# Editing a minibinder against an SRCR domain-containing protein

The target is an SRCR domain-containing protein from Euteleostomi.

Target sequence: PLRLVNSTSRCSGRVEVFYNGLWGTVCDDIWGPNNALVVCRQLGCGEVLGAPNQAHFGHGSGPIWLDEVQCSGNESSITECAHEGFGSHDCYHGEDAGVVCECAHGGLGSH

Starting binder: GKEISYEEFLREVRERARLKGIKLKFSEKELREIWEIYREILKEYPKAQLKVKKNFILIQWIDKDGNQAIVKFPVGGKPSLIILKVQ

This is the structural model for those sequences.
Amino acid sequence: PLRLVNSTSRCSGRVEVFYNGLWGTVCDDIWGPNNALVVCRQLGCGEVLGAPNQAHFGHGSGPIWLDEVQCSGNESSITECAHEGFGSHDCYHGEDAGVVCECAHGGLGSH
Amino acid sequence: GKEISYEEFLREVRERARLKGIKLKFSEKELREIWEIYREILKEYPKAQLKVKKNFILIQWIDKDGNQAIVKFPVGGKPSLIILKVQ
Repeated sequence: PLRLVNSTSRCSGRVEVFYNGLWGTVCDDIWGPNNALVVCRQLGCGEVLGAPNQAHFGHGSGPIWLDEVQCSGNESSITECAHEGFGSHDCYHGEDAGVVCECAHGGLGSH
Repeated sequence: GKEISYEEFLREVRERARLKGIKLKFSEKELREIWEIYREILKEYPKAQLKVKKNFILIQWIDKDGNQAIVKFPVGGKPSLIILKVQ
């Protein structure tokens, strides 16, 4: 499962992935528009408006699950994109990746 | 654009390494070469990001075509450029 947290919209926030019984974050190394596209689509949100880095939506506190995520843009889930393996990273929570998606296409609206 | 001195660059690199708990393995010569390239990129792309990893430094930005550009500087090796086309 996937969630966006710490934002005023259901279609923006810090990206967190549920793995091994825990919610964890995604490092912003190589984080870019194709990664955000997969996240926005996976959550039923609209087009990508941004892929902010440097913990724009605040520091997480659990494990860092993904690093160096490289999506082609057509994956059905962010965890199917190439990455360094769950829990394999050299990051800290000041590098937690986020997304900003439009809420126009099948996603839940902002407030 | 954005201007950065070598001293500011070095302070930023060292701080990022400290926050991640990694030891920098780059020589001063390598760091100055990375700084020169980073400085030139910042002139056109002031939002370019510097990432410090265990065995390499990355500079990443969005180019004028909207693609994700990455320059990778491996310790003791030659830099390479990667362009990730946005779907």

All structures and outcomes here are computational predictions, with no experimental confirmation.

## Design 1: glutamine 60 to arginine, leucine 84 to proline

How do these edits in binder strands 2 and 4 compare with the starting sequence, the first reference?

Result: They are predicted to be severely damaging and are dropped. No reliable complex emerges. Gln60 hydrogen-bonds to the target's Ile30 backbone, which bulkier arginine may not manage, and proline may disrupt the strand where Leu84 grazes the target.

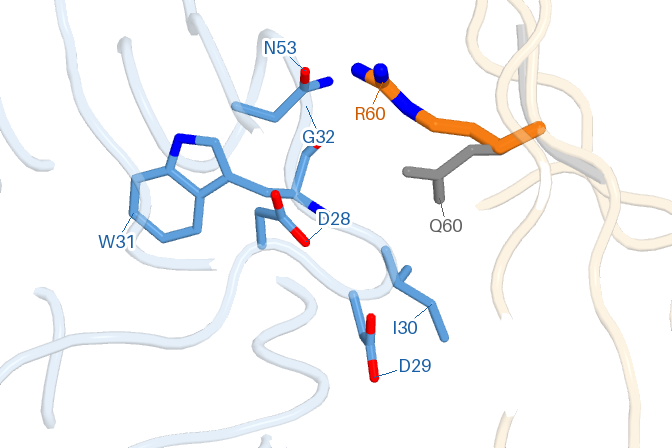
Glutamine 60 to arginine, overlaid on the earlier pose near Asp29, Ile30 and Trp31, with the old side chain gray, the new orange and target residues blue. Throughout, dashed lines are the polar contacts of just the one model drawn; some don't hold up in repeat predictions, and the text doesn't count them.

## Design 2: glutamate 12 to isoleucine, arginine 16 to aspartate

What follows from editing helix 1 twice?

Result: Computed binding goes up, making this the reference. Position 12 has no steady contact either way. Arg16 only brushes target Gln54, while Asp16 sits near the like-charged target Glu95. Neither explains the gain, though binder Lys20 and Lys54 newly touch target Cys91 and Asp90, respectively.

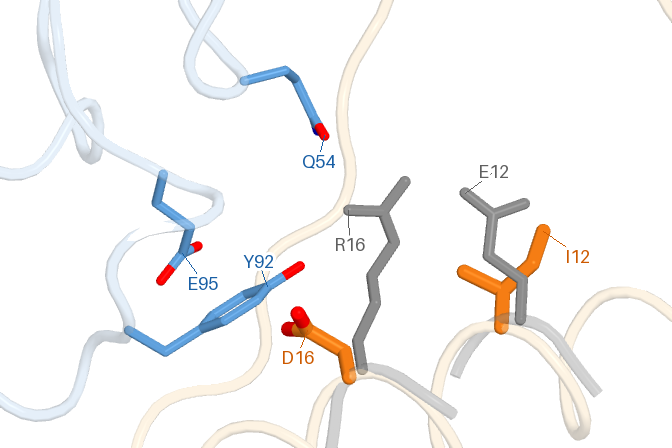
Arginine 16 to aspartate and glutamate 12 to isoleucine, with target Gln54, Tyr92 and Glu95.

## Design 3: lysine 20 to tyrosine, glutamine 87 to histidine

How do rings fare in helix 1 and at the C-terminus?

Result: The predicted effect is strongly negative, so the reference stays. The binder cannot be placed reliably. Tyrosine cannot reproduce Lys20's salt bridge to target Glu95, and histidine may fit poorly where Gln87 meets target Leu37 and Gly73.

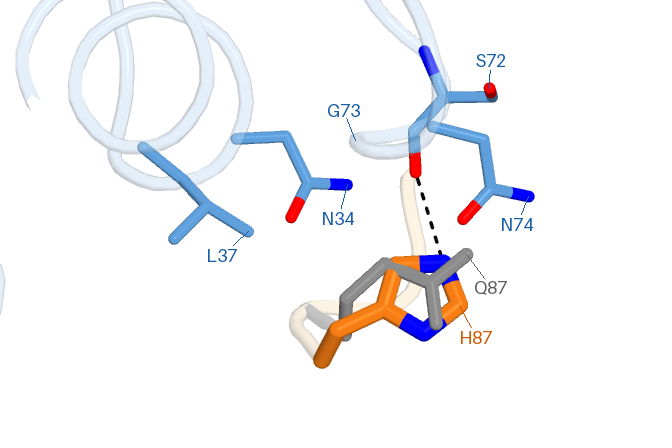
Glutamine 87 to histidine, with target Asn34, Leu37 and Gly73.

## Design 4: aspartate 16 to arginine, glutamine 49 to leucine

What if arginine returns to helix 1 while strand 1 gains a leucine?

Result: The pair is expected to reduce affinity and is discarded. Leu49 touches target Asn53 and Gln54 but lacks glutamine's hydrogen bond to Asn53. Arg16 removes the like-charge pairing with target Glu95, so simple charge reasoning does not explain the decline.

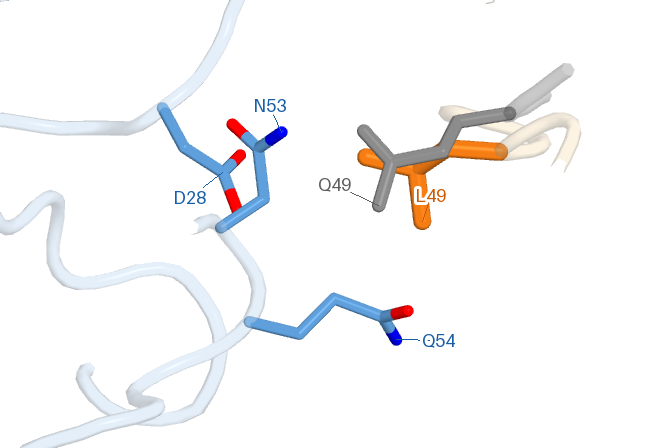
Glutamine 49 to leucine, with target Asp28, Asn53 and Gln54.

## Design 5: lysine 51 to glutamate, lysine 85 to arginine

What happens when strand 1 reverses a charge and the tail keeps one?

Result: Computed binding goes down sharply, and neither edit is kept. The modelled pose is uncertain. Lys51 forms salt bridges with target Asp28, Asp29 and Glu95, which would probably repel glutamate. Lys85 holds target Asn34 through its backbone, something arginine could also do.

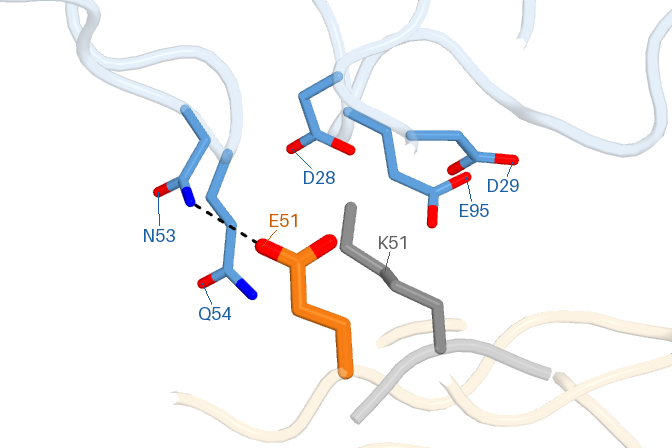
Lysine 51 to glutamate, with target Asp28, Asp29 and Glu95.

## Design 6: lysine 20 to glutamine, valine 86 to alanine

How do shorter side chains fare in helix 1 and the tail?

Result: They are predicted to be very damaging, and the reference stands. Neutral Gln20 still touches target Tyr92 but loses Cys91 and the Glu95 salt bridge. Ala86 gives up valine's contact with target Pro33. Both losses plausibly matter.

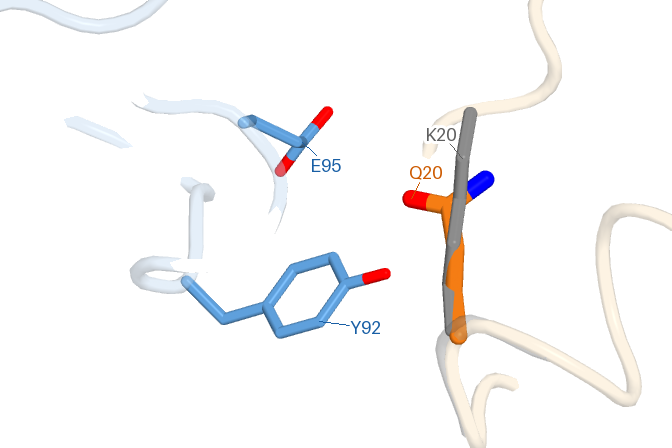
Lysine 20 to glutamine near target Tyr92 and Glu95, with the old binder overlaid on the new pose.

## Design 7: lysine 53 to asparagine, glutamine 68 to threonine

What do small polar residues do in strands 1 and 3?

Result: They are expected to reduce affinity greatly and are rejected. No dependable pose remains. Asparagine cannot replace Lys53's salt bridges to target Asp29, Asp67, Glu68 and Asp90. Threonine may be too short for binder Gln68's hydrogen bonds to the target's Ile30 and Trp31 backbone.

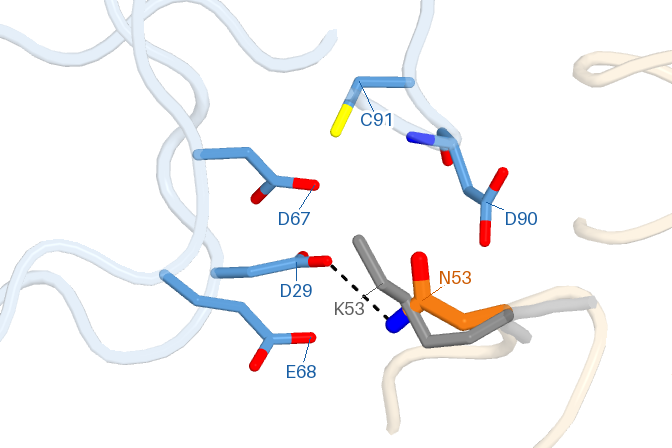
Lysine 53 to asparagine, with target Asp29, Asp67, Glu68 and Asp90.

## Design 8: lysine 51 to leucine, lysine 53 to proline

What if both these strand 1 residues become nonpolar?

Result: The predicted effect is heavily negative, leaving the reference unchanged. Leu51 still rests against target Asp29, and Pro53 only skims the acidic patch. Both positions lose their salt bridges, suggesting that nonpolar contact cannot replace charge pairing here.

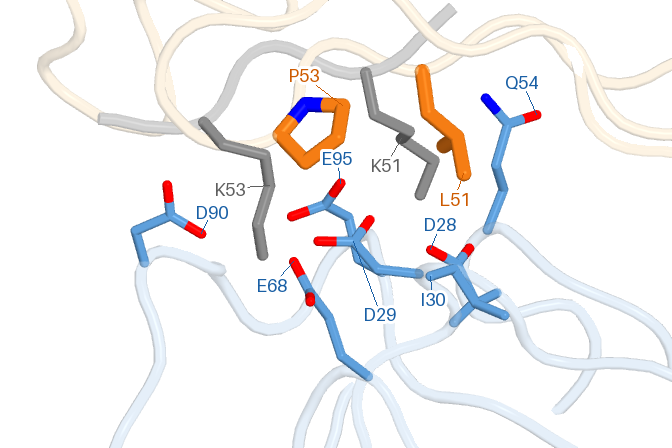
Lysine 51 to leucine and lysine 53 to proline, with target Asp29, Glu68 and Asp90.

## Design 9: leucine 19 to proline, glutamine 49 to methionine

How do proline in helix 1 and methionine in strand 1 fare?

Result: They are predicted to be advantageous and enter the reference. Pro19 keeps leucine's contact with target Tyr92. Met49 lies against target Asn53 and Gln54, without glutamine's hydrogen bond. Binder Leu58 and Gln68 gain contacts with target Ile30 and Pro33, respectively, so a subtle resettling may contribute.

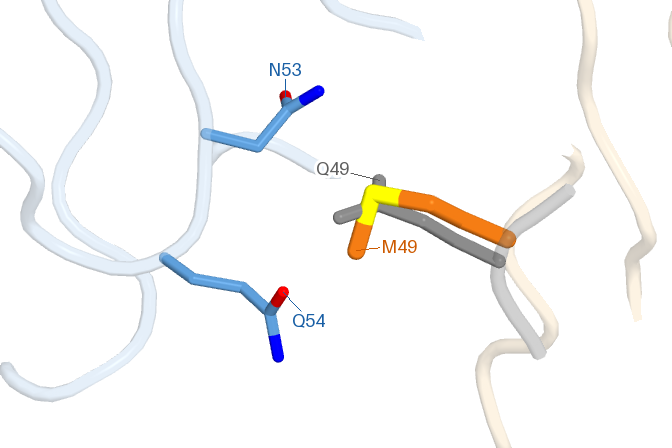
Glutamine 49 to methionine, with target Asn53 and Gln54.

## Design 10: isoleucine 22 to valine, lysine 51 to leucine

What does a trimmed loop residue do alongside leucine in strand 1?

Result: Computed binding goes down steeply, and both edits are dropped. The model finds no trustworthy arrangement. Leucine again removes the charge that pairs with target Asp28, Asp29 and Glu95, while valine may shorten Ile22's reach to target Asp90.

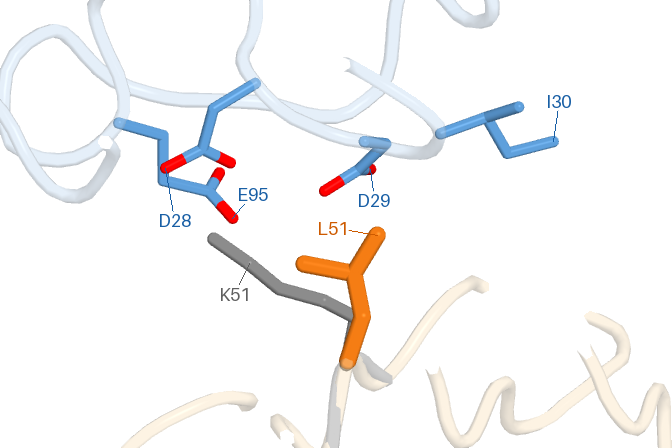
Lysine 51 to leucine, overlaid on the earlier pose near target Asp28, Asp29 and Glu95.

## Design 11: aspartate 16 to lysine, lysine 20 to arginine

What happens when helix 1 becomes more positive?

Result: This is expected to reduce affinity substantially, so the reference holds. Lys16 hardly reaches target Gln54, and Arg20 preserves the salt bridge to target Glu95. However, binder Lys53 loses its bridge to target Asp67, hinting at an unfavorable shift of the interface.

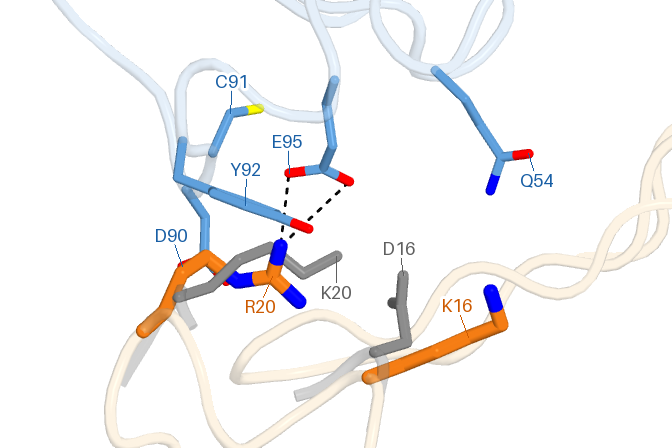
Lysine 20 to arginine and aspartate 16 to lysine, with target Gln54, Tyr92 and Glu95.

## Design 12: phenylalanine 56 to lysine, isoleucine 82 to glutamine

What if hydrophobic residues in strands 2 and 4 turn polar?

Result: The pair is expected to enhance affinity and becomes the reference. Where Phe56 only grazes target Glu68, Lys56 forms a salt bridge. Ile82 has no steady partner, whereas Gln82 hydrogen-bonds to target Gln70. Either new interaction could account for the gain.

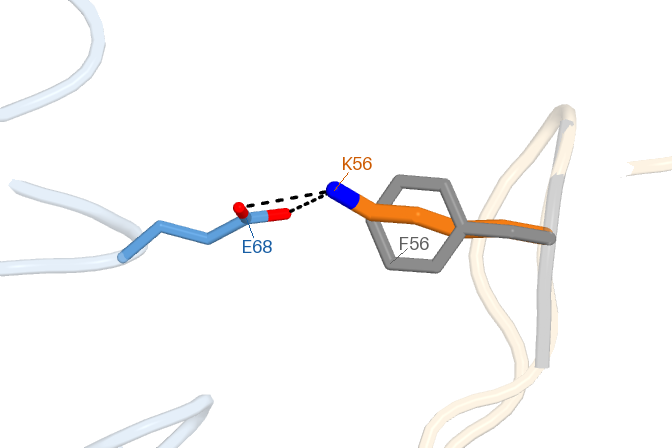
Phenylalanine 56 to lysine, with target Glu68.

## Design 13: lysine 56 to glutamate, leucine 84 to tyrosine

How does an acid in strand 2 combine with a ring in strand 4?

Result: The combination is predicted to be highly damaging and is discarded. Glu56 faces target Glu68 with a like charge, replacing the salt bridge. Tyr84 adds a hydrogen bond to target Gln70 that leucine cannot make, but this apparently fails to compensate.

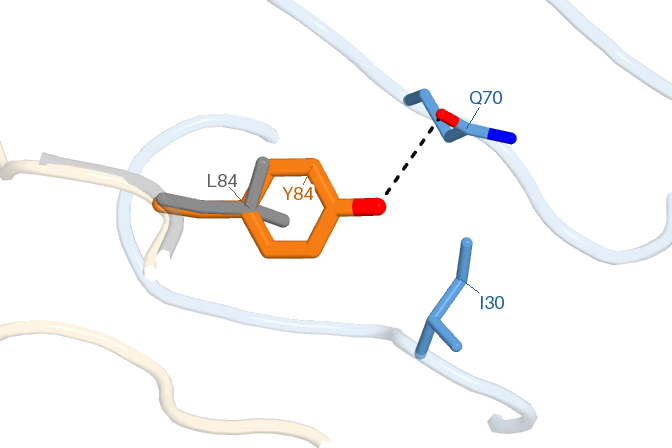
Leucine 84 to tyrosine, with target Ile30 and Gln70.

## Design 14: lysine 20 to serine, glutamine 82 to arginine

What if a positive charge leaves helix 1 and another appears in strand 4?

Result: Computed binding goes down by a wide margin, and the reference stays. Arg82 retains the hydrogen bond to target Gln70. Little Ser20 loses the salt bridge to target Glu95 and scarcely meets Cys91 or Tyr92, making it the likelier cause.

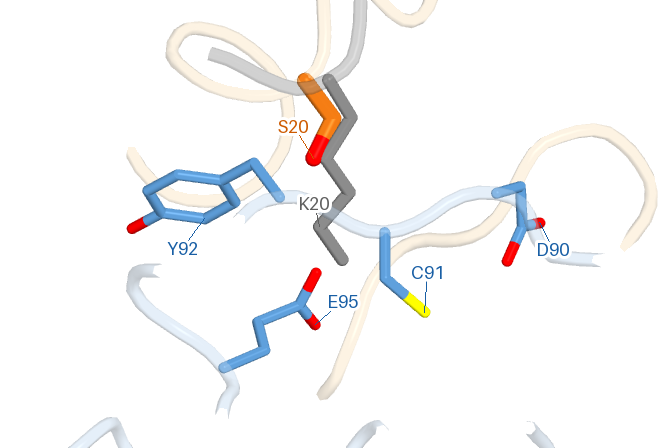
Lysine 20 to serine, with target Cys91, Tyr92 and Glu95.

## Design 15: proline 19 to phenylalanine, lysine 54 to proline

What follows when helix 1 loses a proline and the loop after strand 1 gains one?

Result: The predicted effect is large and negative, so neither edit survives. Phe19 maintains contact with target Tyr92. Pro54 still touches target Asp90 but loses Lys54's backbone hydrogen bond to it, probably because proline has no amide hydrogen to donate.

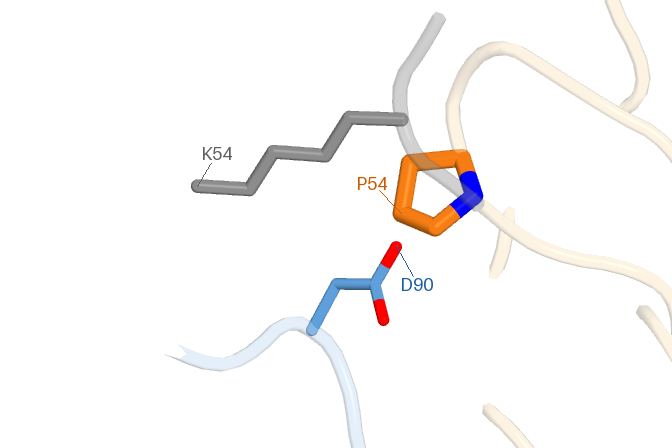
Lysine 54 to proline, with target Asp90.

## Design 16: isoleucine 22 to threonine, glutamine 87 to alanine

How do smaller residues fare in the loop after helix 1 and at the C-terminus?

Result: They are expected to reduce affinity considerably and are rejected. Thr22 lacks isoleucine's contact with target Asp90. Ala87 keeps the backbone hydrogen bond to target Asn34 but loses Leu37 and the hydrogen bond to Ser72. Both sites may need the longer reach.

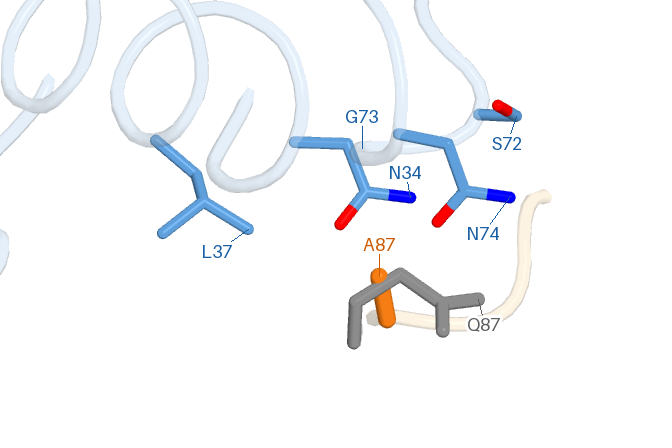
Glutamine 87 to alanine, with target Asn34, Leu37 and Ser72.

## Design 17: lysine 53 to glutamate, glutamine 68 to tyrosine

What do an acid in strand 1 and a ring in strand 3 do?

Result: They are predicted to be severely damaging, and the reference remains. The binder's placement is unresolved. Glu53 would probably be repelled by the target acids that pair with lysine, and tyrosine may disturb glutamine's hydrogen bonds to target Ile30 and Trp31.

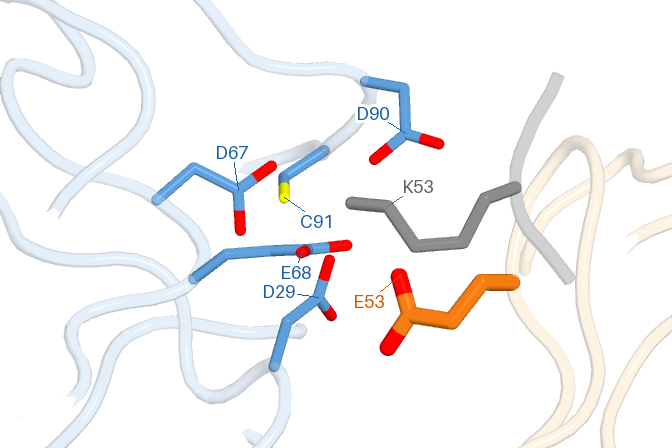
Lysine 53 to glutamate, with target Asp29, Asp67, Glu68 and Asp90.

## Design 18: lysine 53 to glutamine, glutamine 68 to tryptophan

How do an amide and a larger ring fare at those same positions?

Result: Computed binding goes down drastically, and the edits are dropped. Gln53 hydrogen-bonds to target Asp29 and Glu68 but makes no salt bridges. Trp68 spreads across target Ile30 through Pro33, losing the hydrogen bond to Trp31. The added surface seemingly cannot offset these losses.

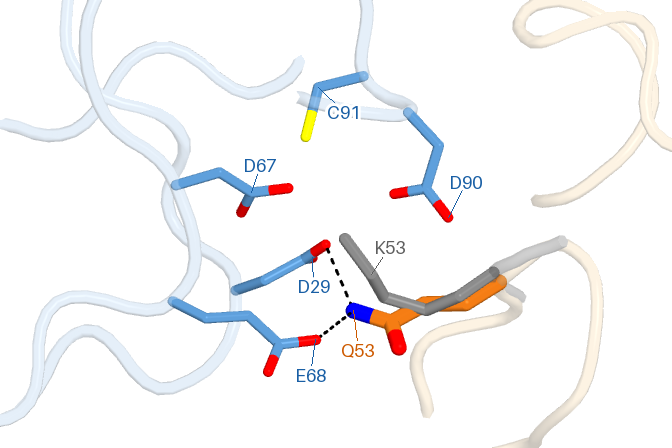
Lysine 53 to glutamine, with target Asp29, Glu68 and Asp90.

## Design 19: isoleucine 22 to threonine, glutamine 87 to glutamate

What if threonine in the loop accompanies an acidic C-terminal residue?

Result: The predicted effect is strongly negative, and the reference is retained. Thr22 again loses target Asp90. Glu87 keeps only the backbone hydrogen bond to target Asn34. Since glutamate matches glutamine in size, amide chemistry may matter here as well as length.

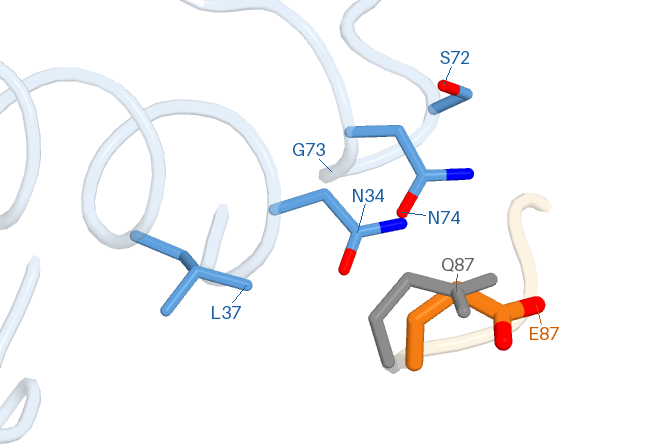
Glutamine 87 to glutamate, with target Asn34, Leu37 and Ser72.

## What the predictions favor

Design 12, which also carries the edits of designs 2 and 9, is the best overall, with a confidently modelled interface and far better predicted binding than the start.

Final sequence: GKEISYEEFLRIVREDARPKGIKLKFSEKELREIWEIYREILKEYPKAMLKVKKNKILIQWIDKDGNQAIVKFPVGGKPSLQILKVQ

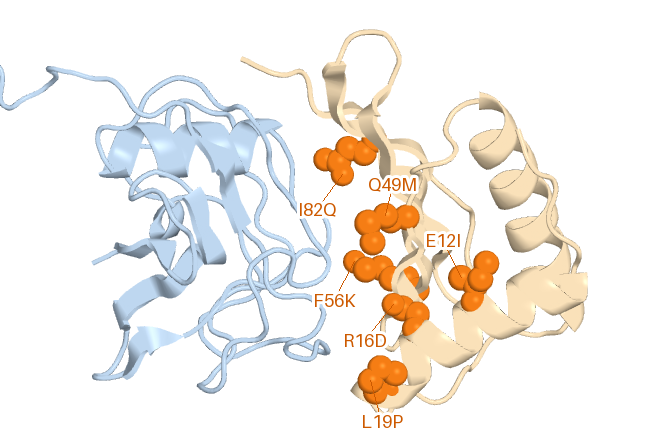
The final complex, with the target pale blue, the binder pale orange and side chains that differ from the start as orange spheres.

Because edits come in pairs, individual roles remain inferences. Above all, the predictions favor lysines facing the target's acids: Lys51 at Asp28, Asp29 and Glu95; Lys53 at Asp29, Asp67, Glu68 and Asp90; Lys20 at Glu95; and Lys56 at Glu68.

Binder glutamines 60, 68, 82 and 87 supply hydrogen bonds, chiefly to the target's backbone. Nonpolar binder residues complete the fit: Leu58 and Ile70 against target Ile30, Ile62 and Val86 against Pro33, Pro19 against Tyr92, Ile22 against Asp90, and Met49 against Asn53 and Gln54.

The predictions disfavor neutralizing or reversing those lysines, shrinking binder positions 22, 86 or 87, and placing proline where the backbone bonds to the target. Positive charge is not favored everywhere, since both designs that make binder position 16 basic again lose computed binding.